Side-chain substitutions in an antibody Fv designed against a RuvB domain protein

The target is the Holliday junction DNA helicase RuvB C-terminal domain-containing protein from Hyphomicrobiales.

Target sequence: MDLIRLDRRYLLLIAETFLGGPVGIETIAAALSEPRDAIEDIVEPYLLQQGFIQRTARGRILTEKAWSHLGLAAPASTSIQKRTQLY

Starting Fv, with heavy (HC) and light (LC) chains each numbered sequentially: VH: QVQLVQSGAEVKKPGSSVKVSCKASGYDFDYDDISWVRQAPGQGLEYLGIIILLYDAANYNEKFKGRVTITADKSTSTAYMELSSLRSEDTAVYYCARVPSIWSPDPDDDFVWGQGTMVTVSS VL: DVVMTQSPLSLPVTLGQPASISCRSSQSLSDDYYVAELYWFQQRPGQSPRRLIYKISNRSSGVPDRFSGSGSGTDFTLKISRVEAEDVGVYYCMQEYDGHLTFGQGTKLEIK

Modelled complex:
Amino acid sequence: MDLIRLDRRYLLLIAETFLGGPVGIETIAAALSEPRDAIEDIVEPYLLQQGFIQRTARGRILTEKAWSHLGLAAPASTSIQKRTQLY
Amino acid sequence: QVQLVQSGAEVKKPGSSVKVSCKASGYDFDYDDISWVRQAPGQGLEYLGIIILLYDAANYNEKFKGRVTITADKSTSTAYMELSSLRSEDTAVYYCARVPSIWSPDPDDDFVWGQGTMVTVSS
Amino acid sequence: DVVMTQSPLSLPVTLGQPASISCRSSQSLSDDYYVAELYWFQQRPGQSPRRLIYKISNRSSGVPDRFSGSGSGTDFTLKISRVEAEDVGVYYCMQEYDGHLTFGQGTKLEIK
């Protein structure tokens, strides 16, 4: 499989399973069944350069560009909207 | 406002297990994280692990992996930390702490700590 | 396996004088592959810890402006411009990386 398909699997994993993150690299690697080094050193540099993900102290998150690229809505507004609606 | 109230002190024998509860109030429990930290008498703070409520998954300090289990019950807004195979060196005050999610309205909001639970392991 | 090293571990200070606590990380917080955040906590005698500083230099709500944080790379500093009696306690730097928390050993501040 080419790198583009693993890149898409990575993005879809975070979007659908982890709701856009934050999610740790060990969890991502385990869920993709790939070595941590392959994810960190081969997949993530391209995704960072293209602006699809951010590495944060709490793990990796998807950017708005990634959500748009996937054709999906970012759930961060959903969490904020749920809290706002309760108040 | 935001409060974490922990279960009471416990005295345990070596080889047994302890389960400490941490009941949260004053915020939306389902979207923030709960971290567990302990402090042996006269010693510093030591991280045990964290539960990420957004997707209900726990991560552990490798030192304690295999002995620590962190869970939560969203219906009661309560997190739990269970430490098994207790030893005398596990005697410590155990704290839970709320850590705002990156997706929180204020992701830089303060940490809120429980009052601590003294666990004494003695023969 | 990040190590956070504080100095000094014991800090007796005359009331009204400044205090400075150093924290060194075994890894740089601003590496492209190592993204972490630096915090300072205060623990007064008999109390739970409380956050003083987040993101190296931002004071938490309700923390007096005599507390300041600074640093970059591997070296970080907490300063108290004029120590007051209520400042007695143990101070911890902490690194958050990939959701994990790593504390320094603590610095016990006492009034001489």
């Amino acid at each position: 499989m080419d790198l583009i398909r693993l890149d898409r699997r990575y993005l879809l994993l975070i979007a659908e399973t982890f709701l856009g993150g934050p999610v740790g690299i060990e969890t991502i690697a385990a869920a993709l069944s790939e070595p941590r080094d392959a994810i960190e050193d081969i997949v993530e540099p391209y995704l960072l350069q293209q602006g699809f993900i951010q590495r944060t102290a709490r793990g990796r998150i998807l950017t708005e560009k990634a959500w748009s690229h996937l054709g999906l809505a970012a759930p961060a507004s959903t969490s904020i909207q749920k809290r706002t609606q309760l108040y | 406002q935001v409060q974490l109230v922990q279960s009471g002190a416990e005295v345990k024998k070596p080889g047994s297990s302890v389960k400490v509860s941490c009941k949260a109030s004053g915020y939306d429990f389902d979207y923030d994280d709960i971290s567990w930290v302990r402090q042996a008498p006269g010693q510093g703070l030591e991280y045990l692990g964290i539960i990420i409520l957004l997707y209900d998954a726990a991560n552990y300090n490798e030192k304690f992996k295999g002995r620590v289990t962190i869970t939560a019950d969203k219906s009661t807004s309560t997190a739990y930390m269970e430490l098994s195979s207790l030893r005398s060196e596990d005697t410590a005050v155990y704290y839970c702490a709320r850590v705002p999610s990156i997706w929180s309205p204020d992701p830089d909001d303060d940490f809120v700590w429980g009052q601590g639970t003294m666990v004494t392991v003695s023969s | 396996d990040v190590v956070m090293t504080q100095s000094p571990l014991s800090l007796p200070v005359t009331l009204g004088q400044p205090a400075s606590i150093s924290c060194r990380s075994s890894q740089s917080l601003s590496d492209d592959y190592y993204v972490a955040e630096l915090y300072w906590f205060q623990q007064r005698p008999g109390q739970s810890p409380r956050r003083l500083i987040y993101k190296i230099s931002n004071r938490s709500s309700g923390v007096p402006d005599r507390f300041s944080g600074s640093g970059s790379g591997t070296d970080f500093t907490l300063k108290i411009s004029r120590v007051e009696a209520e400042d007695v306690g143990v101070y911890y730097c902490m690194q958050e990386y990939d959701g994990h928390l790593t504390f320094g050993q603590g610095t016990k501040l006492e009034i001489k």

All structures and effects on binding are a prediction model's estimates, presumably reasonable but not measured.

1. The first mutant changes HC Y to N at position 55 and HC P to T at position 105. HC Y55 lies against target F18 and P22 and hydrogen-bonds to the P22 backbone; HC P105 makes no lasting contact. Predicted affinity increases, and this mutant becomes the baseline. HC N55 bonds to the backbones of both target residues, while HC I52 and A57 settle against them, suggesting that the smaller amide allows a closer fit. HC T105 stays free, and the two effects are not separated here.

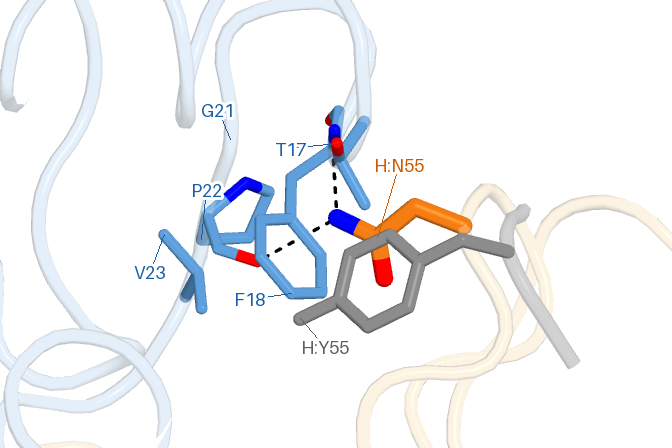
HC Y to N at position 55, with the old side chain gray, the new one orange, and target residues including F18 and P22 blue. These views use one predicted model apiece and draw its polar contacts as dashes; the text goes by what most predictions agree on, which may be fewer bonds.

2. LC E to A at position 96 removes a side chain that touches target A57 and forms a salt bridge with R58. The mutant ranks far lower. The model finds no reliable pose, which suggests that this charge pair anchors the complex.

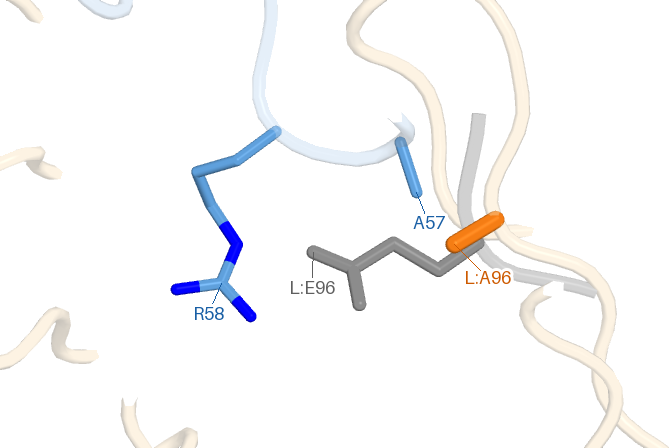
LC E to A at position 96, overlaid on the baseline pose beside target A57 and R58.

3. LC G to R at position 99 alters a residue that hydrogen-bonds to target A57, backbone to backbone. By the model, binding becomes much less likely. No convincing arrangement emerges, probably because so close a backbone approach leaves little room for a side chain.

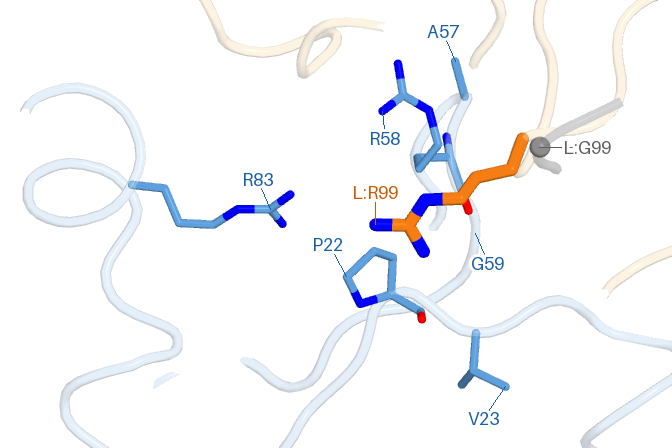
LC G to R at position 99, overlaid on the baseline pose near target A57, R58 and G59.

4. HC Y to S at position 31 shrinks a residue whose backbone hydrogen-bonds to target R83. The substitution is expected to enhance affinity and is kept. The bond persists and HC L54 now meets target I80, so removing the ring may let neighboring loops adjust.

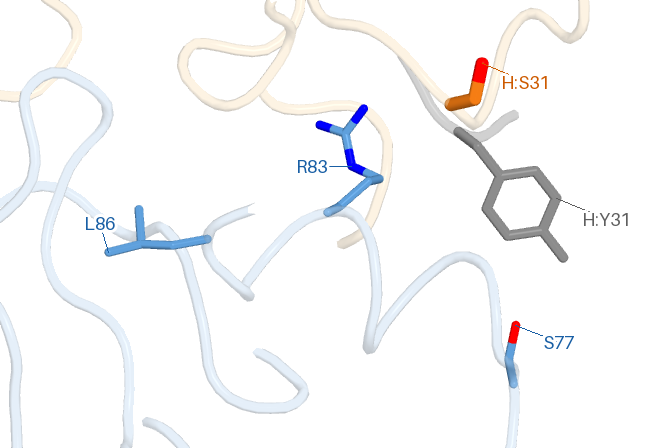
HC Y to S at position 31, with target S77, R83 and L86.

5. LC E to W at position 37 accompanies LC D to N at position 98. LC E37 touches target A57, while LC D98 contacts target G24, bonds to the I25 and A57 backbones and forms a salt bridge with R60. Predicted affinity decreases sharply. The Fv cannot be placed with confidence; the added bulk, the lost charges or both could be responsible.

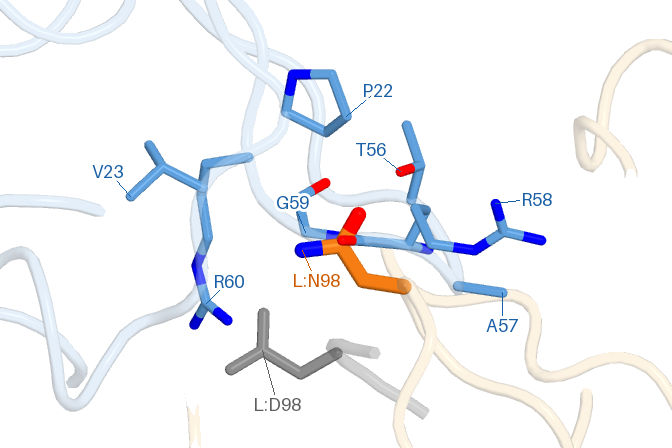
LC D to N at position 98, overlaid on the baseline pose near target A57 and R60.

6. This mutant combines HC I to T at position 52 with LC Y to E at position 33. HC I52 rests on target P22; LC Y33 lies against target E40 and R55 and hydrogen-bonds to D41 and R55. It ranks lower. The new residues only graze target P22 and R55, respectively, and LC Y97 loses its bond to target E40. Reduced nonpolar contact and repulsion between acids are both plausible causes.

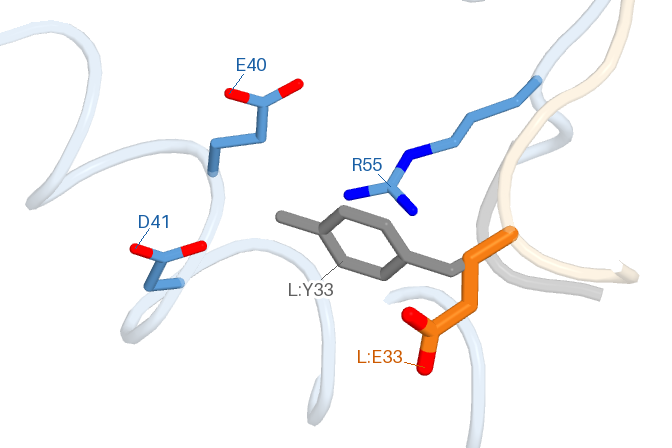
LC Y to E at position 33, with target E40, D41 and R55.

7. HC V to L at position 99 enlarges a residue that brushes target R58, and LC Y to G at position 33 removes the ring beside target E40 and R55. The pair is predicted to destabilize the complex severely. The pose shifts: HC L99 presses against target R58, but LC G33 has no stable partner and LC V35 leaves target R55 and T56. Crowding by leucine or loop flexibility from glycine might explain this.

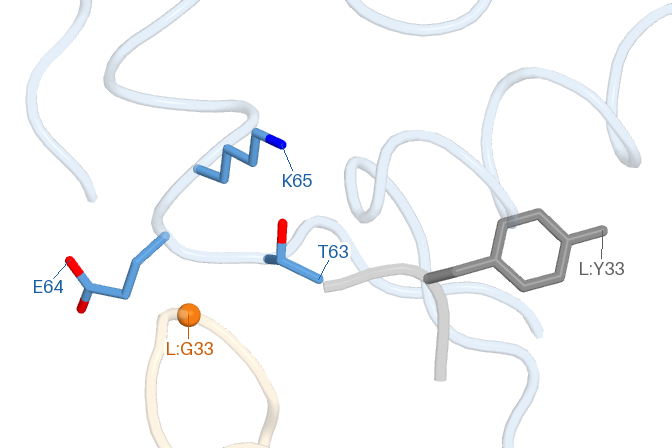
LC Y to G at position 33, with the baseline binder overlaid on the new pose near target T63, E64 and K65.

8. HC D to N at position 109 neutralizes a residue with no persistent target contact. The mutant ranks higher and becomes the baseline. HC N109 also stays clear, but HC I52, HC I102 and LC D98 gain contacts with target R58, P22 and I25, respectively, while contacts with target R83, I80 and A57 are lost. The effect appears indirect, and the contacts do not establish its cause.

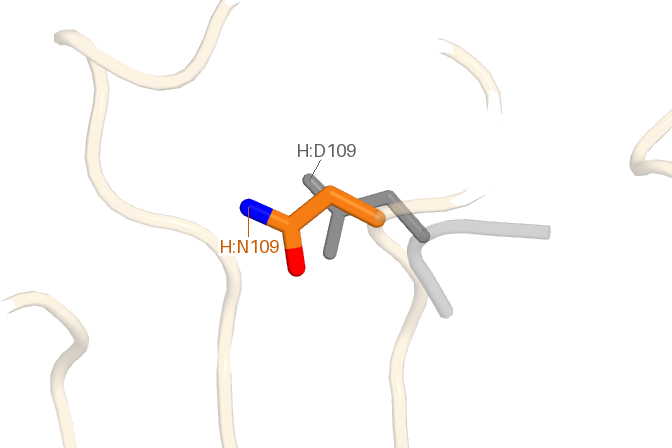
HC D to N at position 109, with no target residue close enough to draw.

9. HC S to R at position 101 replaces a small residue in marginal contact with target R58. This is expected to reduce affinity greatly. No dependable pose results, plausibly because a long, positive side chain crowds and repels the target arginine.

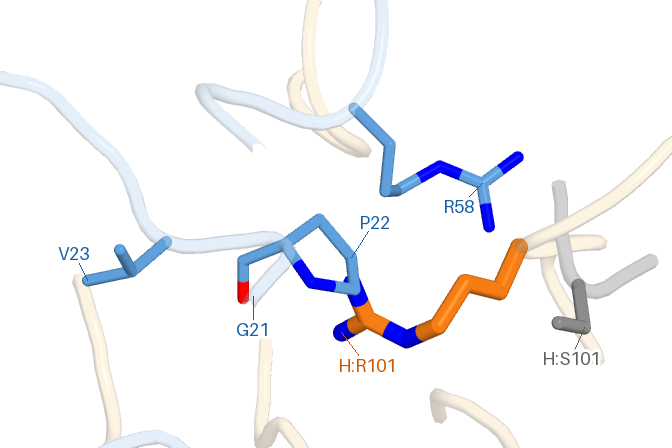
HC S to R at position 101, overlaid on the baseline pose near target P22 and R58.

10. HC P to L at position 100 is paired with LC D to N at position 98. The proline's backbone bonds to target R58, and the aspartate engages target G24, I25, A57 and R60. The model rates the mutant far less likely to bind and gives it no settled pose. Both mutants containing LC N98 thus fare badly, although neither isolates that substitution.

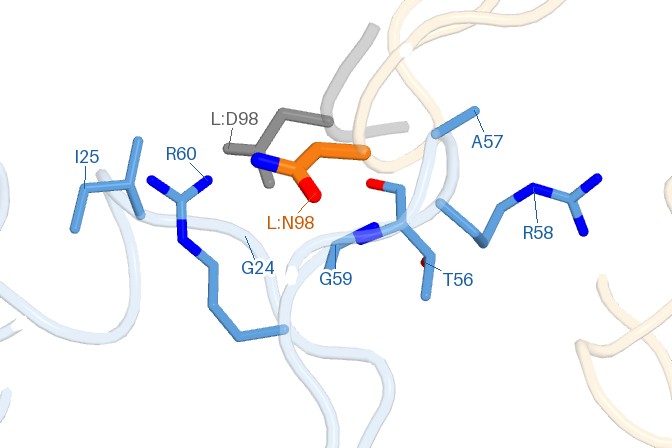
LC D to N at position 98, overlaid on the baseline pose near target G24, I25, A57 and R60.

11. HC P to N at position 100 changes only the proline whose backbone bonds to target R58. Predicted affinity decreases steeply. The bond survives, but HC I52, HC I102 and LC D98 lose their respective contacts with target R58, P22 and I25. The rigid proline ring probably holds CDR-H3 in a shape that supports the surrounding interface.

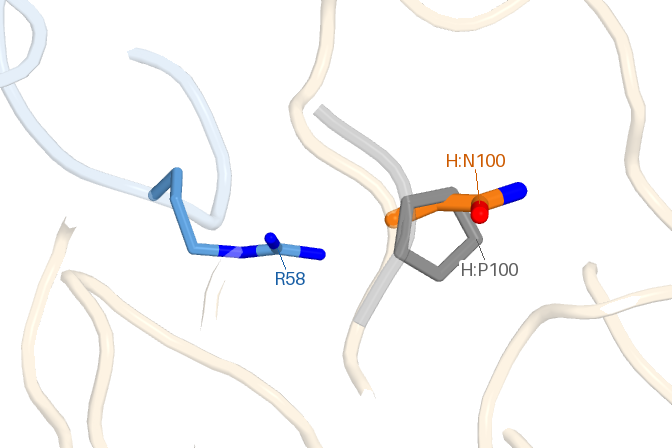
HC P to N at position 100, with target R58.

12. HC S to M at position 101 comes with LC G to S at position 99. The original serine skims target R58, and the glycine bonds to the target A57 backbone. The mutant ranks far below the baseline, and its placement is uncertain. Both substitutions add volume beside the same target loop, so either could obstruct it.

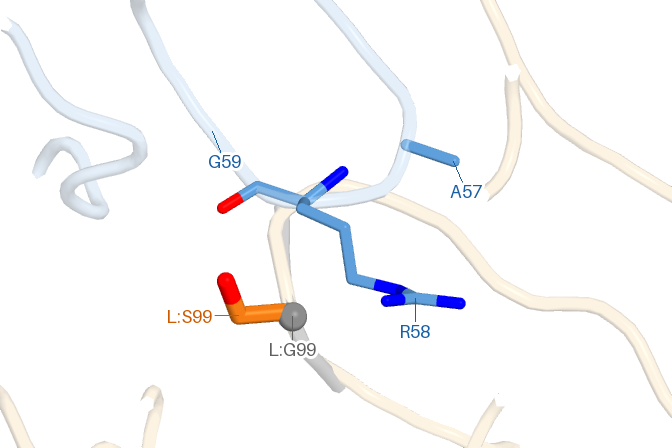
LC G to S at position 99, with target A57, R58 and G59.

13. HC N to Y at position 55 restores the starting residue in place of the amide bonded to the target F18 and P22 backbones. The substitution is predicted to destabilize the complex strongly. Tyrosine covers target F18, P22 and V23, but the F18 backbone bond disappears, as does the contact from HC A57. This isolates the value of asparagine, whose polar fit seems to outweigh broader packing.

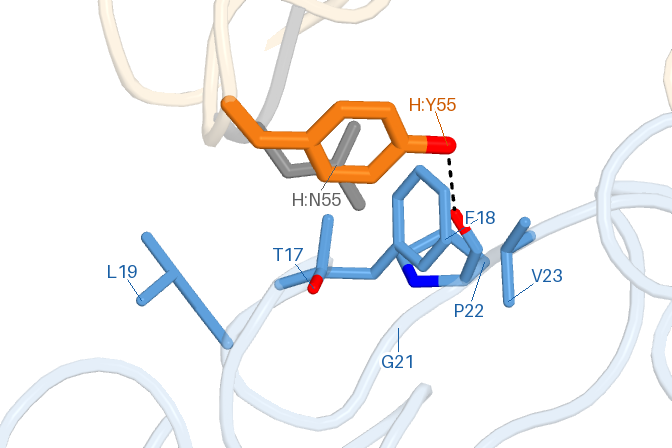
HC N to Y at position 55, with target F18, L19, P22 and V23.

14. HC W to Y at position 103 is combined with LC Y to S at position 33. HC W103 lies against target I61, S79 and R83, whereas LC Y33 by now only grazes target R55. By the model, this mutant is more likely to bind, and both substitutions are carried forward. HC Y103 bonds to the target G21 backbone and fits against G21, P22 and T78, while LC S33 remains peripheral. The contacts point to the new tyrosine, but its contribution is not isolated.

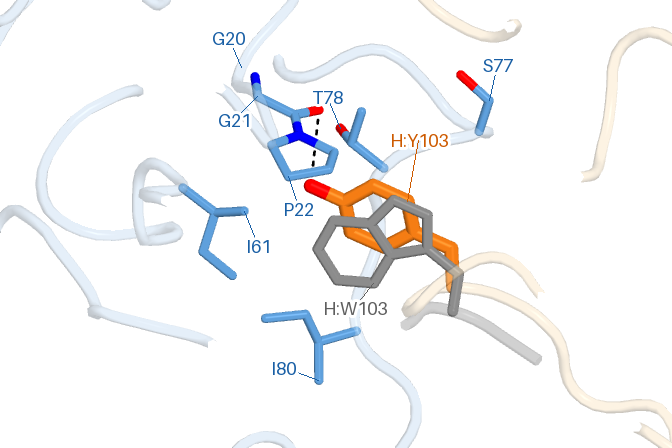
HC W to Y at position 103, with target G21, P22, I61 and T78.

15. HC D to W at position 33 replaces an acid now paired with target R58, and HC N to H at position 59 replaces a residue lightly touching target G24 and T27. A large reduction in affinity is expected. The Fv adopts a different pose, with HC W33 on target T27 and HC H59 contacting target E26, T27 and A30. These contacts apparently cannot compensate for the original arrangement and its salt bridge.

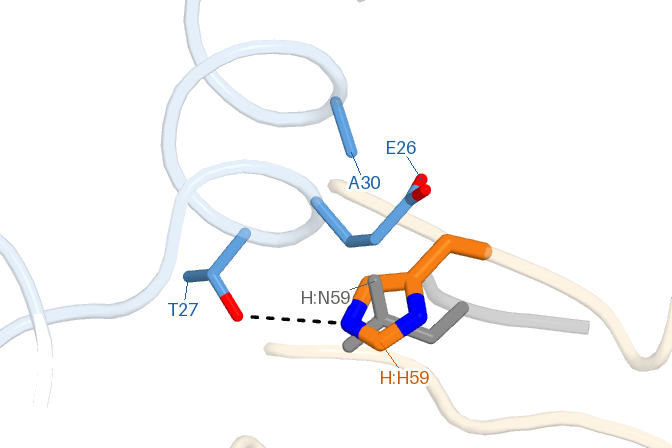
HC N to H at position 59, with the baseline binder overlaid on the new pose near target E26, T27 and A30.

16. HC P to M at position 100 puts a flexible, nonpolar residue where the backbone bonds to target R58. The mutant ranks much lower. That bond remains and HC N59 gains one to target T27, but HC I52 loses its packing with target R58, and HC Y103 with target G21 and P22. Polar and nonpolar replacements behave alike, supporting a conformational role for proline.

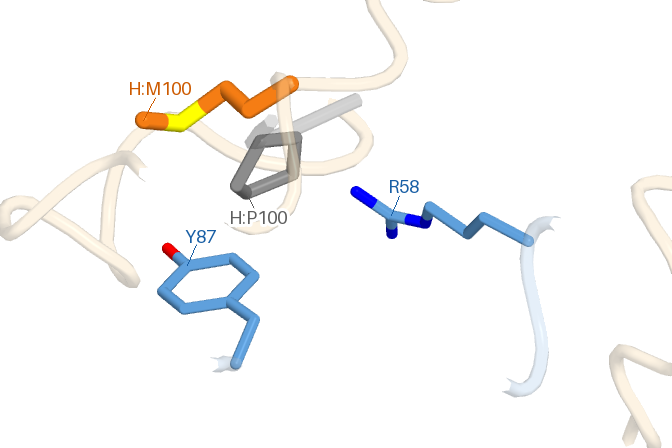
HC P to M at position 100, with target R58 and Y87.

17. LC A to F at position 36 enlarges a residue at the fringe of target A57. Predicted affinity is essentially unchanged, and the baseline keeps alanine. Phenylalanine scarcely reaches the target either, and new bonds from LC S33 and Y34 to target R55 and E40 bring no evident benefit.

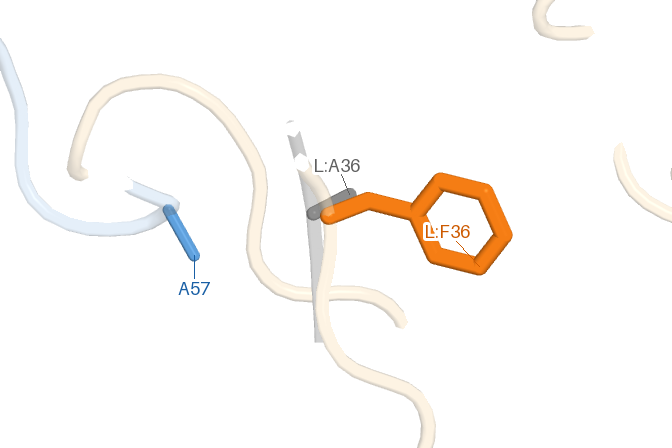
LC A to F at position 36, with target A57.

18. LC G to A at position 99 adds a methyl group to the residue bonded to the target A57 backbone. Predicted affinity decreases greatly. The bond is retained and alanine also touches target R58, so the contacts do not explain the result. The loop may need the close spacing or backbone angles that glycine allows.

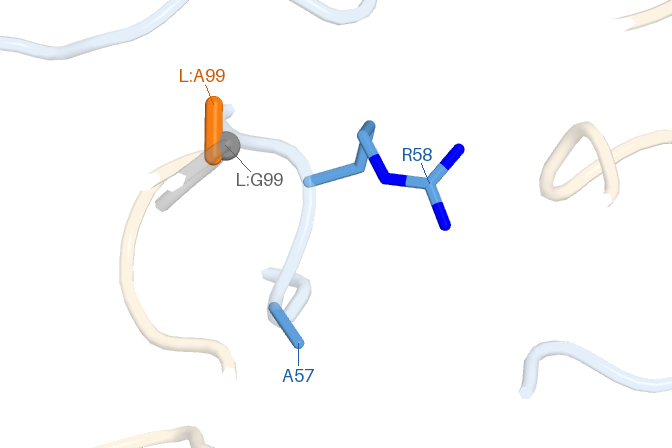
LC G to A at position 99, with target A57 and R58.

The best design is mutant 14, which ranks far higher than the start and has a confidently predicted interface. It carries HC S31, N55, Y103, T105 and N109, together with LC S33.

Final sequence: VH: QVQLVQSGAEVKKPGSSVKVSCKASGYDFDSDDISWVRQAPGQGLEYLGIIILLNDAANYNEKFKGRVTITADKSTSTAYMELSSLRSEDTAVYYCARVPSIYSTDPDNDFVWGQGTMVTVSS VL: DVVMTQSPLSLPVTLGQPASISCRSSQSLSDDSYVAELYWFQQRPGQSPRRLIYKISNRSSGVPDRFSGSGSGTDFTLKISRVEAEDVGVYYCMQEYDGHLTFGQGTKLEIK

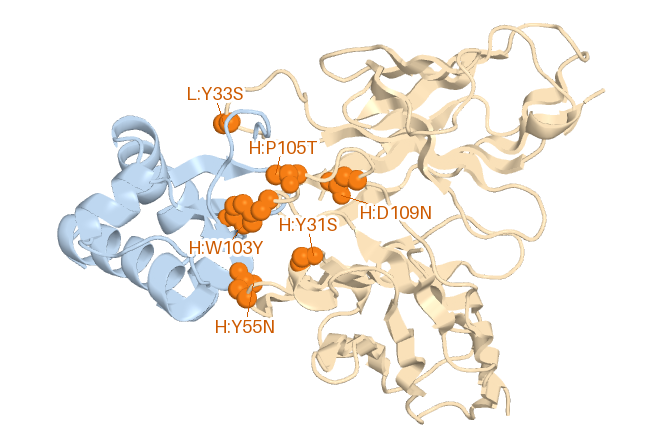
The final complex, with the target pale blue, the binder pale orange and side chains that differ from the start as orange spheres.

The predictions favor a binder that surrounds target A57, R58 and R60 with acids and backbone hydrogen bonds. LC E96 and HC D33 pair with target R58, and LC D98 with target R60; the evidence is clearest for LC E96, the only one changed alone. The backbone bonds are best supported by glycine at LC position 99 and proline at HC position 100, with a small serine at HC position 101.

Along target F18 to P22, the model prefers side chains that bond to exposed backbone, notably HC N55 and possibly HC Y103, flanked by nonpolar packing from HC I52, A57 and I102. It also prefers serine at HC position 31 and a neutral amide at HC position 109. The changes to avoid are removing the interface acids, adding bulk or positive charge beside target R58, replacing LC G99 or HC P100, and trading the amide of HC N55 for a larger aromatic surface.